Biochemist: The target is a bacterial ribosomal subunit interface protein.

Target sequence: MAEIKKTKTVKAKKEPVKSLPTNVIAKNLTDWEKKQFTDYLLKKETRIARLVKHFSEDSVLLTASIEKFEKHTAYKVVLKLAIPSETIIADESAHAITKGLDDTTDRLIAQLKKHMDKLKKK

Starting minibinder: DRLERAVAFLRRLFELIEERREPFEDYVAALEAGREPSADYSPEEAEADLAVHRYAIRVYRRYARSGRLSEEDRARYREIRPLYRLAERLIRAQ

Modelled complex:
Amino acid sequence: MAEIKKTKTVKAKKEPVKSLPTNVIAKNLTDWEKKQFTDYLLKKETRIARLVKHFSEDSVLLTASIEKFEKHTAYKVVLKLAIPSETIIADESAHAITKGLDDTTDRLIAQLKKHMDKLKKK
Amino acid sequence: DRLERAVAFLRRLFELIEERREPFEDYVAALEAGREPSADYSPEEAEADLAVHRYAIRVYRRYARSGRLSEEDRARYREIRPLYRLAERLIRAQ
């Protein structure tokens, strides 16, 4: 005789709270592609957040945009980082979502570091 | 100075809002009139633009009594707040 097992409702664990306020815009992506973009973006948010950790959440906003172009299966990724002193913008195109994010993030971080270095020289 | 940075950041948000003002206003006007919005501006873009407006309003209110806001800052807020209230109502009705 099978025992009757009591089923408990388990609260879903929340992912770690984002340390960087982020807006996401996706155009011409399927739900699966959008999920891939947003999941991979979390890794990039962490990298960026470390560089701007001295700003309060009232002093920073990341806008992450992606648009798919069907003709050649290309993705254009744009990252805009608004901080008190400037809005820093990077964009790249790639044939894969993750590569587009990698390249755009690297460009954004390079610009951010250069900007921060200029502020320190004063 | 933390306060100076917050005010400067508020002005960054105002710039972002101004960059996208025309398509956002057109979208809200289309919803208000019961017309179909432009295909070139998605509901997802509208939610993102609405979020920037909400964020700007929150920052403004937090620092409104600081004495650091210029008359230009107040004028920008007076333009943005009614649009935000209308947009929030109409977009939520979707």

Structural biologist: The structures and binding outcomes here are all predictions, with no measured affinities behind them.

Biochemist: What does Arg5Glu/Leu16Met/Tyr55Lys do to the binder?

Structural biologist: In its first helix, Arg5 rests on target Phe55 and Pro84, and Leu16 grazes Leu61 and Ala82. In its second, Tyr55 lies against target Asp58 and Leu61 and hydrogen-bonds to the Glu57 and Val60 backbones. The predicted loss is large. Glu5 keeps arginine's contacts and Met16 stays marginal, but Lys55 retains only the Glu57 bond, so removing the ring may be costly.

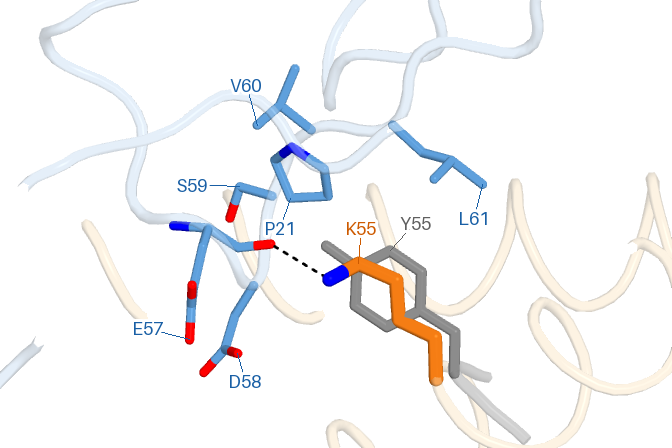
Tyr55Lys near target Glu57, Asp58, Val60 and Leu61, with the old side chain gray, the new one orange and target residues blue. The close-ups each come from a single predicted structure, whose polar contacts are dashed; the text follows the consensus of the predictions, so the two can differ.

Biochemist: And Arg5Glu/Tyr55Lys/Leu86Arg?

Structural biologist: Two replacements recur, joined by one at third-helix Leu86, which has no stable target contact. This variant ranks lower than the start. Arg86 also stays clear, while Lys55 reaches target Glu57 and Leu61 but misses Asp58 and Val60. Lysine again seems an incomplete substitute for tyrosine.

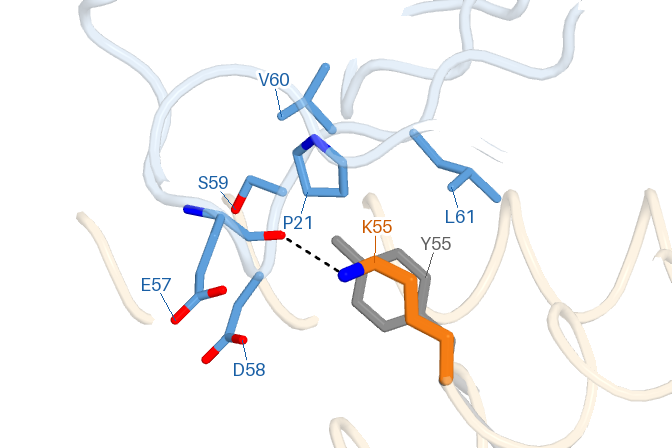
Tyr55Lys beside target Glu57, Asp58, Val60 and Leu61.

Biochemist: What about Leu3Ala/Arg5Glu/Arg12Thr/Leu16Met?

Structural biologist: Binder Leu3 is off the interface, while Arg12, also in the first helix, hydrogen-bonds to target Pro84's backbone and leans on Glu86. The set is predicted to strengthen binding and becomes the current lead. Thr12 meets target Ala82 and bonds to the backbones of Ile83, Ser85 and Glu86. Glu5 adds target Ser59, binder Ala8 gains a backbone bond with Ser85, and binder Arg2 engages His54 and Ser56. A short hydroxyl side chain may let the helix settle closer, though its contribution isn't isolated. Glu5 and Met16 evidently needn't cause a loss.

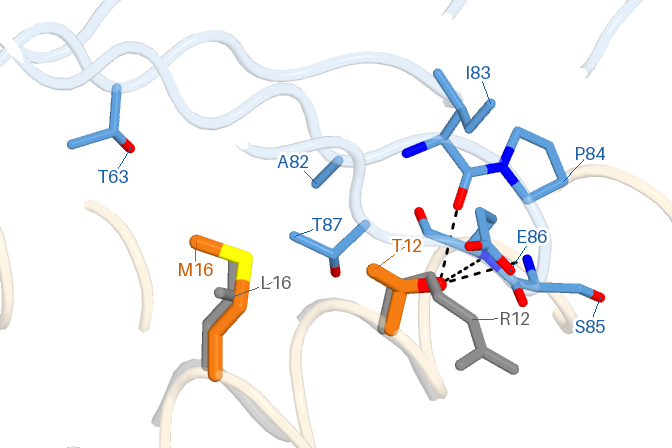
Arg12Thr and Leu16Met along target Ala82, Ile83, Ser85, Glu86 and Thr87.

Biochemist: How does Arg2Leu/Phe9Trp/Thr12Ser compare with that lead?

Structural biologist: Arg2 and Thr12 make the contacts just described, and between them binder Phe9 nestles against target Asp58 through Leu61 and Ala82 through Pro84. The variant ranks far lower. Trp9 adds backbone bonds to target Ser59 and Ala82, but Ser12 loses Ala82, Leu2 merely brushes Ser56, and binder Tyr55 loses both backbone bonds. The bigger ring may disturb the fit, and serine lacks threonine's methyl for packing.

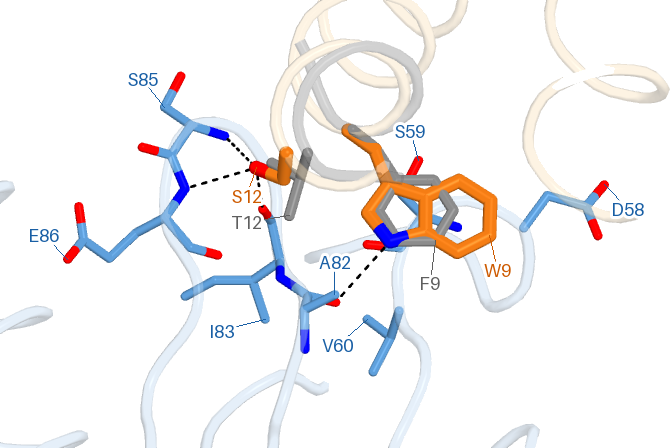
Phe9Trp and Thr12Ser among target Ser59, Val60, Ala82, Ile83 and Ser85.

Biochemist: What happens with Ala8His/Asp40Trp/Ala51Thr?

Structural biologist: Besides its backbone bond, Ala8 sits on target Pro84. The binder's loop residue Asp40 skims target Lys27, and second-helix Ala51 skims Asn23. Predicted binding is essentially unchanged, so the lead stays. His8 adds a hydrogen bond to target Ser85 and Thr51 settles on Asn23, while Trp40 makes no lasting contact and binder Tyr55 loses its Val60 bond. These small changes may cancel.

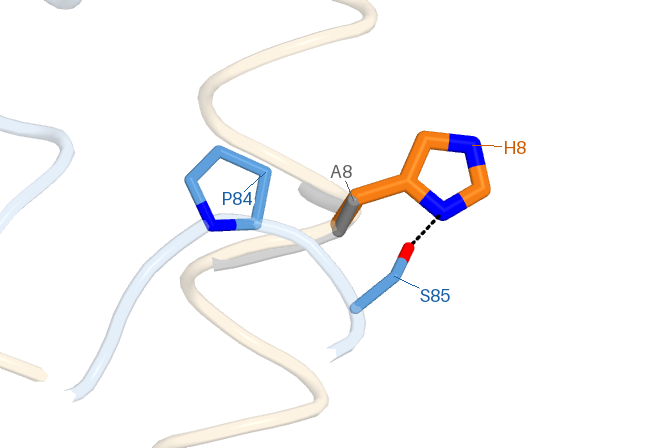
Ala8His next to target Pro84 and Ser85.

Biochemist: And Arg2Glu/Glu44Asp/Val59Gly?

Structural biologist: Arg2 engages target His54 and Ser56. On the second helix, Glu44 forms a salt bridge with target Lys34, and Val59 hardly reaches Asp58. This brings a predicted gain, and all three carry forward into the current lead. Asp44 keeps the bridge while adding packing on target Ile25 and a bond to Ala26's backbone, and binder Met16 now rests on Thr87. The shorter acid plausibly fits this strand better, but shares the result with its companions. The gain comes although Glu2 and Gly59 make no stable contact, Phe9 loses target Leu61, and Tyr55 loses both backbone bonds.

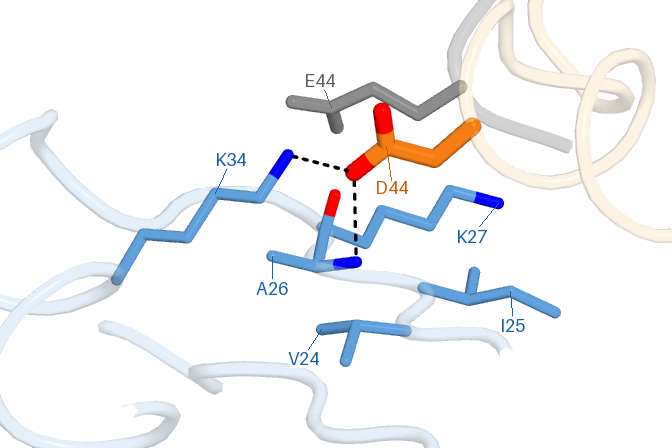
Glu44Asp near target Ile25, Ala26 and Lys34.

Biochemist: What does Tyr55Lys/Gly59Val/Glu71Pro do in this background?

Structural biologist: Binder Tyr55 now only leans on target Leu61, while Gly59 and third-helix Glu71 are out of contact. The variant ranks about level with the lead, which is retained. Lys55 forms a salt bridge with target Asp58, Val59 grazes that residue, and Pro71 stays away. With tyrosine's hydrogen bonds already gone, a charge pair may be a fair exchange.

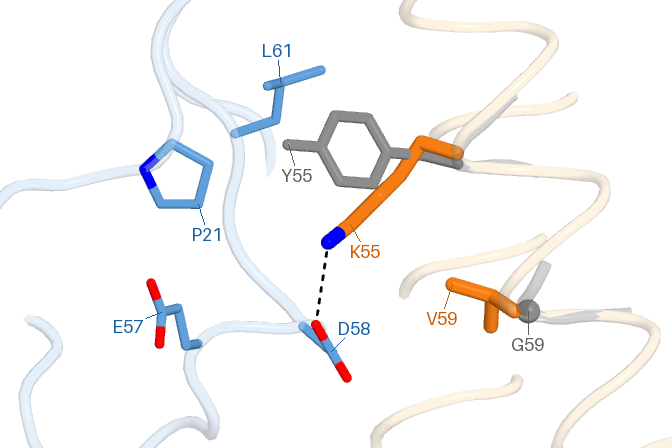
Tyr55Lys and Gly59Val around target Asp58 and Leu61.

Biochemist: How about Glu5Met/Phe9Met/Met16Leu/Glu45Tyr?

Structural biologist: In the lead, Glu5 contacts target Phe55 and Pro84 and hydrogen-bonds to Ser59 and the Ser56 backbone. Phe9 fills its site, Met16 covers target Lys80, Ala82 and Thr87, and second-helix Glu45 touches Ile25. These replacements are predicted to weaken binding greatly. No reliable binding arrangement emerges, so new contacts can't be assigned. Methionine offers neither glutamate's polar bonding nor phenylalanine's flat ring, and either absence could matter.

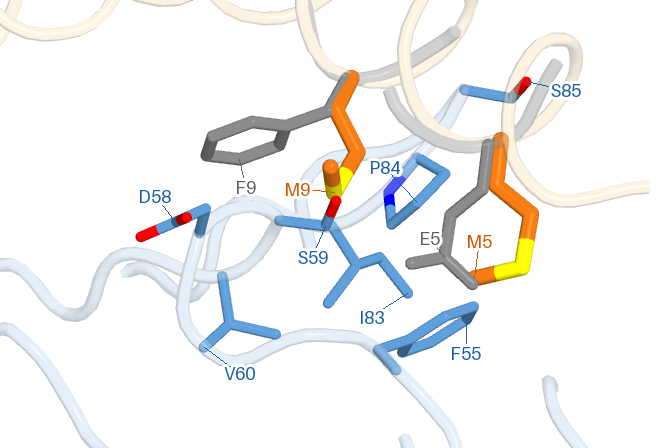
Phe9Met and Glu5Met overlaid on the earlier design's pose, near target Phe55, Ser59, Val60 and Pro84.

Biochemist: And Glu5Asp/Phe9His/Glu45Asn/Arg62Ile?

Structural biologist: The first three positions hold the same contacts, and second-helix Arg62 pairs with target Asp58. There is a large predicted loss, with the binder's placement uncertain. Histidine is smaller and more polar than phenylalanine, and isoleucine can't form the salt bridge, so several anchors probably suffer together.

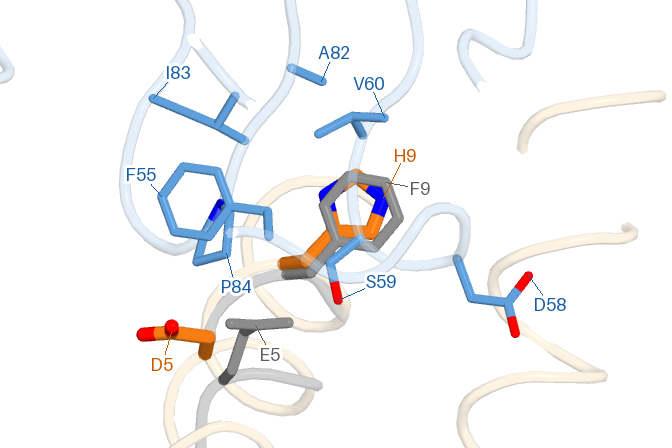
Phe9His and Glu5Asp superimposed on the earlier design's pose, beside target Phe55, Ser59, Ile83 and Pro84.

Biochemist: What comes of Glu5Asn/Ala8Thr/Arg62Ser?

Structural biologist: These binder residues bond to target Ser56 and Ser59, to Ser85, and to Asp58, respectively. The variant ranks lower. Asn5 keeps only its packing on target Phe55 and Pro84, Thr8 touches Pro84 and Ser85 without the backbone bond, and Ser62 makes no lasting contact. Binder Thr12 also slips off Ala82. Losing polar links at all three positions is a likely cause.

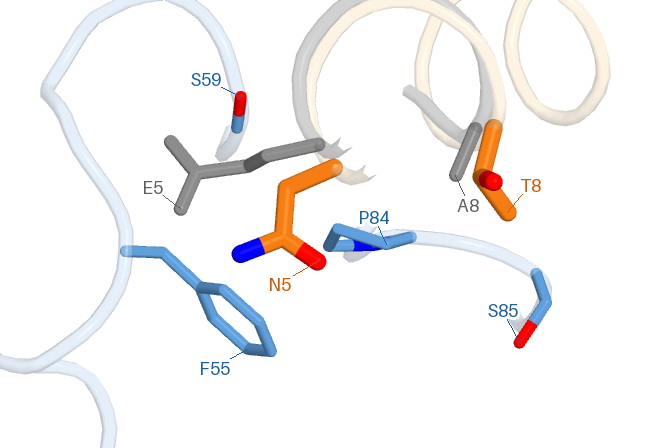
Glu5Asn and Ala8Thr near target Phe55, Ser59, Pro84 and Ser85, with the old binder laid onto the new pose.

Biochemist: What about Phe9Leu/Thr12Arg/Asp44Glu/Ala48His?

Structural biologist: Phe9 and Thr12 hold the target stretch around Ile83, and Asp44 holds Ile25, Ala26 and Lys34. Second-helix Ala48 lies against target Asn23 and Ile25, bonding to Asn23 through its own backbone. Predicted binding weakens sharply, and the complex can't be modelled with confidence. Arg12 and Glu44 were both accommodated in the starting design, so I suspect the lost ring at 9 or added bulk at 48, though the reversions may contribute.

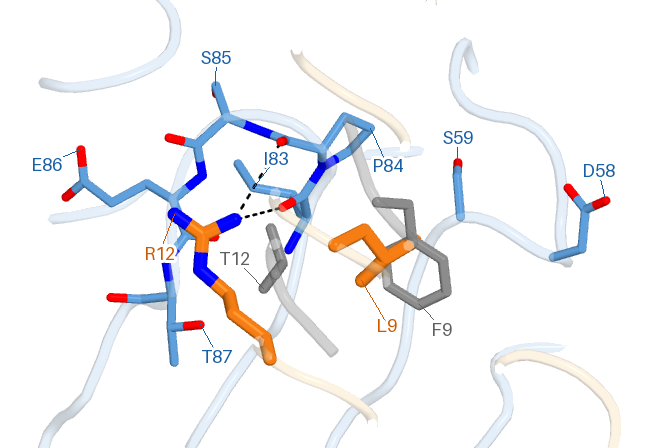
Phe9Leu and Thr12Arg by target Ser59, Ile83, Pro84 and Glu86.

Biochemist: And Glu5Leu/Phe9Tyr/Leu13Ile/Ala48Pro?

Structural biologist: Alongside those three contact positions, first-helix Leu13 just brushes target Leu61. This ranks far below the lead and yields no trustworthy pose. Leucine can't make Glu5's hydrogen bonds, tyrosine's hydroxyl may not fit the Phe9 site, and proline could distort the second helix. Their effects can't be separated.

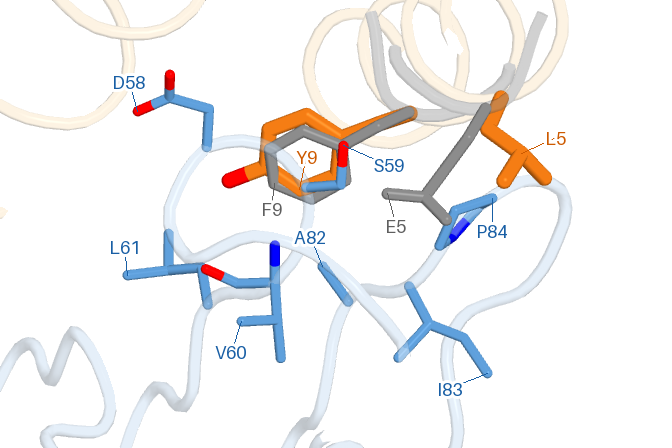
Phe9Tyr and Glu5Leu near target Ser59, Val60, Ala82 and Pro84.

Biochemist: How does Glu5Asp/Asp44Arg/Ala51Arg fare?

Structural biologist: Glu5 bonds to target Ser56 and Ser59, Asp44 pairs with Lys34, and Ala51 is at the fringe of Asn23. The predicted loss is large. Arg51 gains bonds to target Asn23 and the Thr22 backbone, but Asp5, apparently too short, loses both of glutamate's. Arg44 puts positive charge beside target Lys34, probably turning attraction into repulsion.

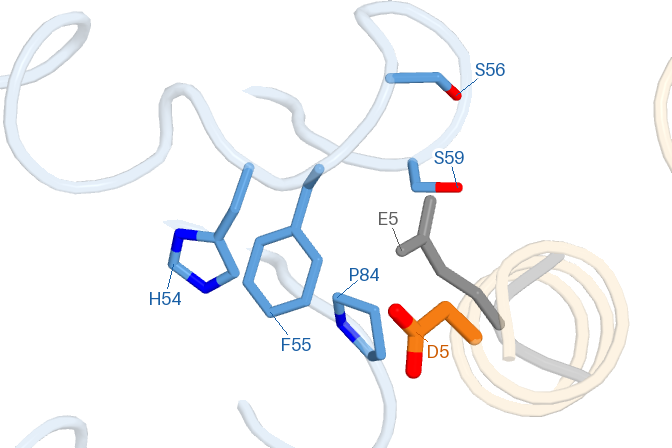
Glu5Asp near target Phe55, Ser56, Ser59 and Pro84.

Biochemist: What does Glu5Gln/Ala8Ile/Phe9Met/Thr12Val do?

Structural biologist: These first-helix residues together grip the target around Ser59 and from Ala82 to Glu86. Replacing them is predicted to weaken binding severely. Gln5 and Ile8 lose their predecessors' hydrogen bonds, Met9 loses target Asp58, and Val12 touches only Ser85. Binder Met16 also leaves Lys80 and Thr87. Valine resembles threonine in shape but has no hydroxyl, which suggests that shape alone is insufficient here.

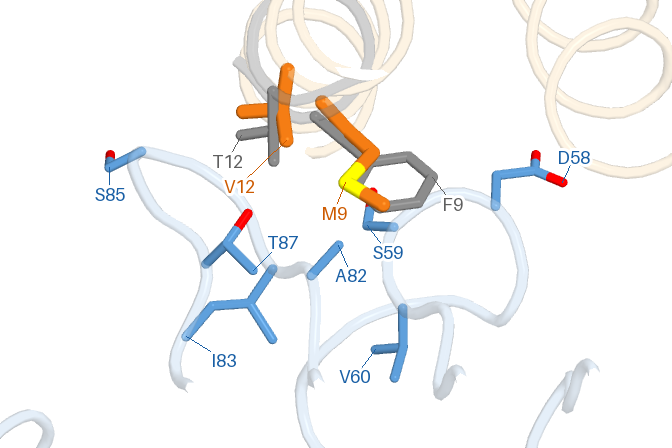
Phe9Met and Thr12Val among target Asp58, Ser59, Ala82, Ile83 and Ser85.

Biochemist: And Ala39Val/Ala48Gly/Ala51Arg/Tyr55Trp?

Structural biologist: The binder's loop residue Ala39 has no steady partner. Ala48 sits on target Asn23 and Ile25, Ala51 skims Asn23, and Tyr55 meets Leu61. The variant ranks lower. Val39 grazes target Lys27, Arg51 bonds to Asn23 and the Val24 backbone, and Trp55 adds Pro21. Gly48 keeps its backbone bond but loses its packing. The added contacts don't explain a loss, though glycine's missing methyl and weaker helix preference might.

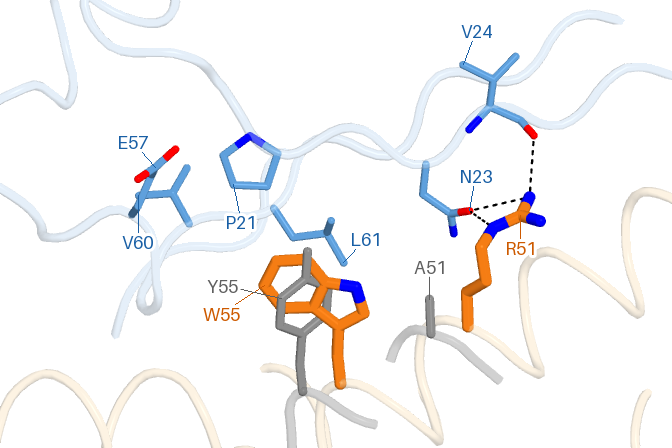
Tyr55Trp and Ala51Arg near target Pro21, Asn23, Val24 and Leu61.

Biochemist: What about Glu5Met/Asp44Tyr/Ala48Ser/Tyr55Met?

Structural biologist: Glu5 holds the target loop around Ser59, Asp44 and Ala48 hold the strand around Ile25, and Tyr55 touches Leu61. A large loss is predicted, and the binder finds no dependable position. Removing both acids probably loosens both helices, since Met5 can't replace the hydrogen bonds and Tyr44 can't form a salt bridge with target Lys34.

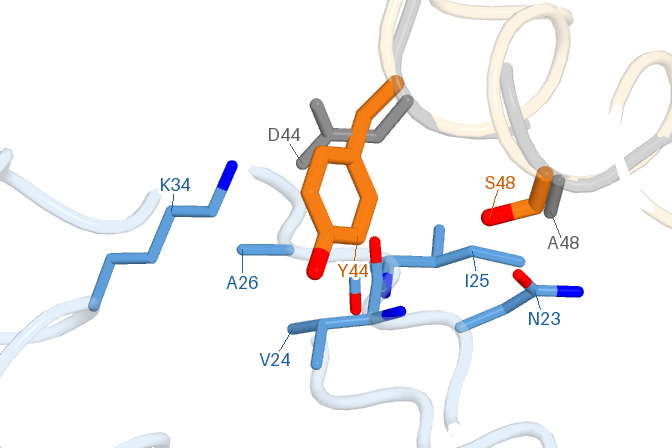
Asp44Tyr and Ala48Ser placed on the earlier design's pose, near target Asn23, Ile25, Ala26 and Lys34.

Biochemist: Which design is best overall?

Structural biologist: The one carrying Arg2Glu/Leu3Ala/Arg5Glu/Arg12Thr/Leu16Met/Glu44Asp/Val59Gly. It ranks far above the start, with a confidently predicted interface.

Final sequence: DEAEEAVAFLRTLFEMIEERREPFEDYVAALEAGREPSADYSPDEAEADLAVHRYAIRGYRRYARSGRLSEEDRARYREIRPLYRLAERLIRAQ

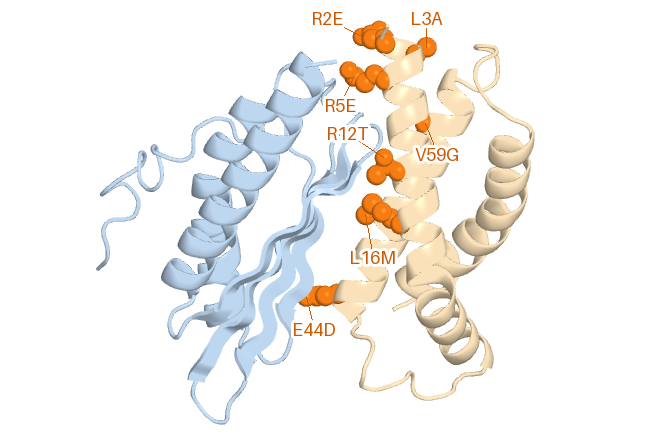
The final complex, with the target pale blue, the binder pale orange and side chains differing from the start as orange spheres.

Biochemist: So what does this target want from a binder?

Structural biologist: The predictions favor two anchored helices, with the caution that replacements always came in groups. On the first, they favor Phe9 between the target's Ser59 loop and Ile83 strand, Glu5 reaching Ser56 and Ser59, and Thr12 offering a hydroxyl to the backbone and a methyl to Ala82. Position 8 should preserve its backbone bond to target Ser85, as alanine and histidine do. Binder Met16 adds packing, and Glu19 pairs with target Lys80.

On the second helix, they favor a short acid at 44 facing target Lys34, compact Ala48 against Asn23 and Ile25, and Arg62 opposite Asp58. Position 55 accepts tyrosine or, in the later background, lysine. They argue against replacing Phe9, shortening or neutralizing Glu5, putting positive charge at 44, and trading these anchors for extra contacts at the edges.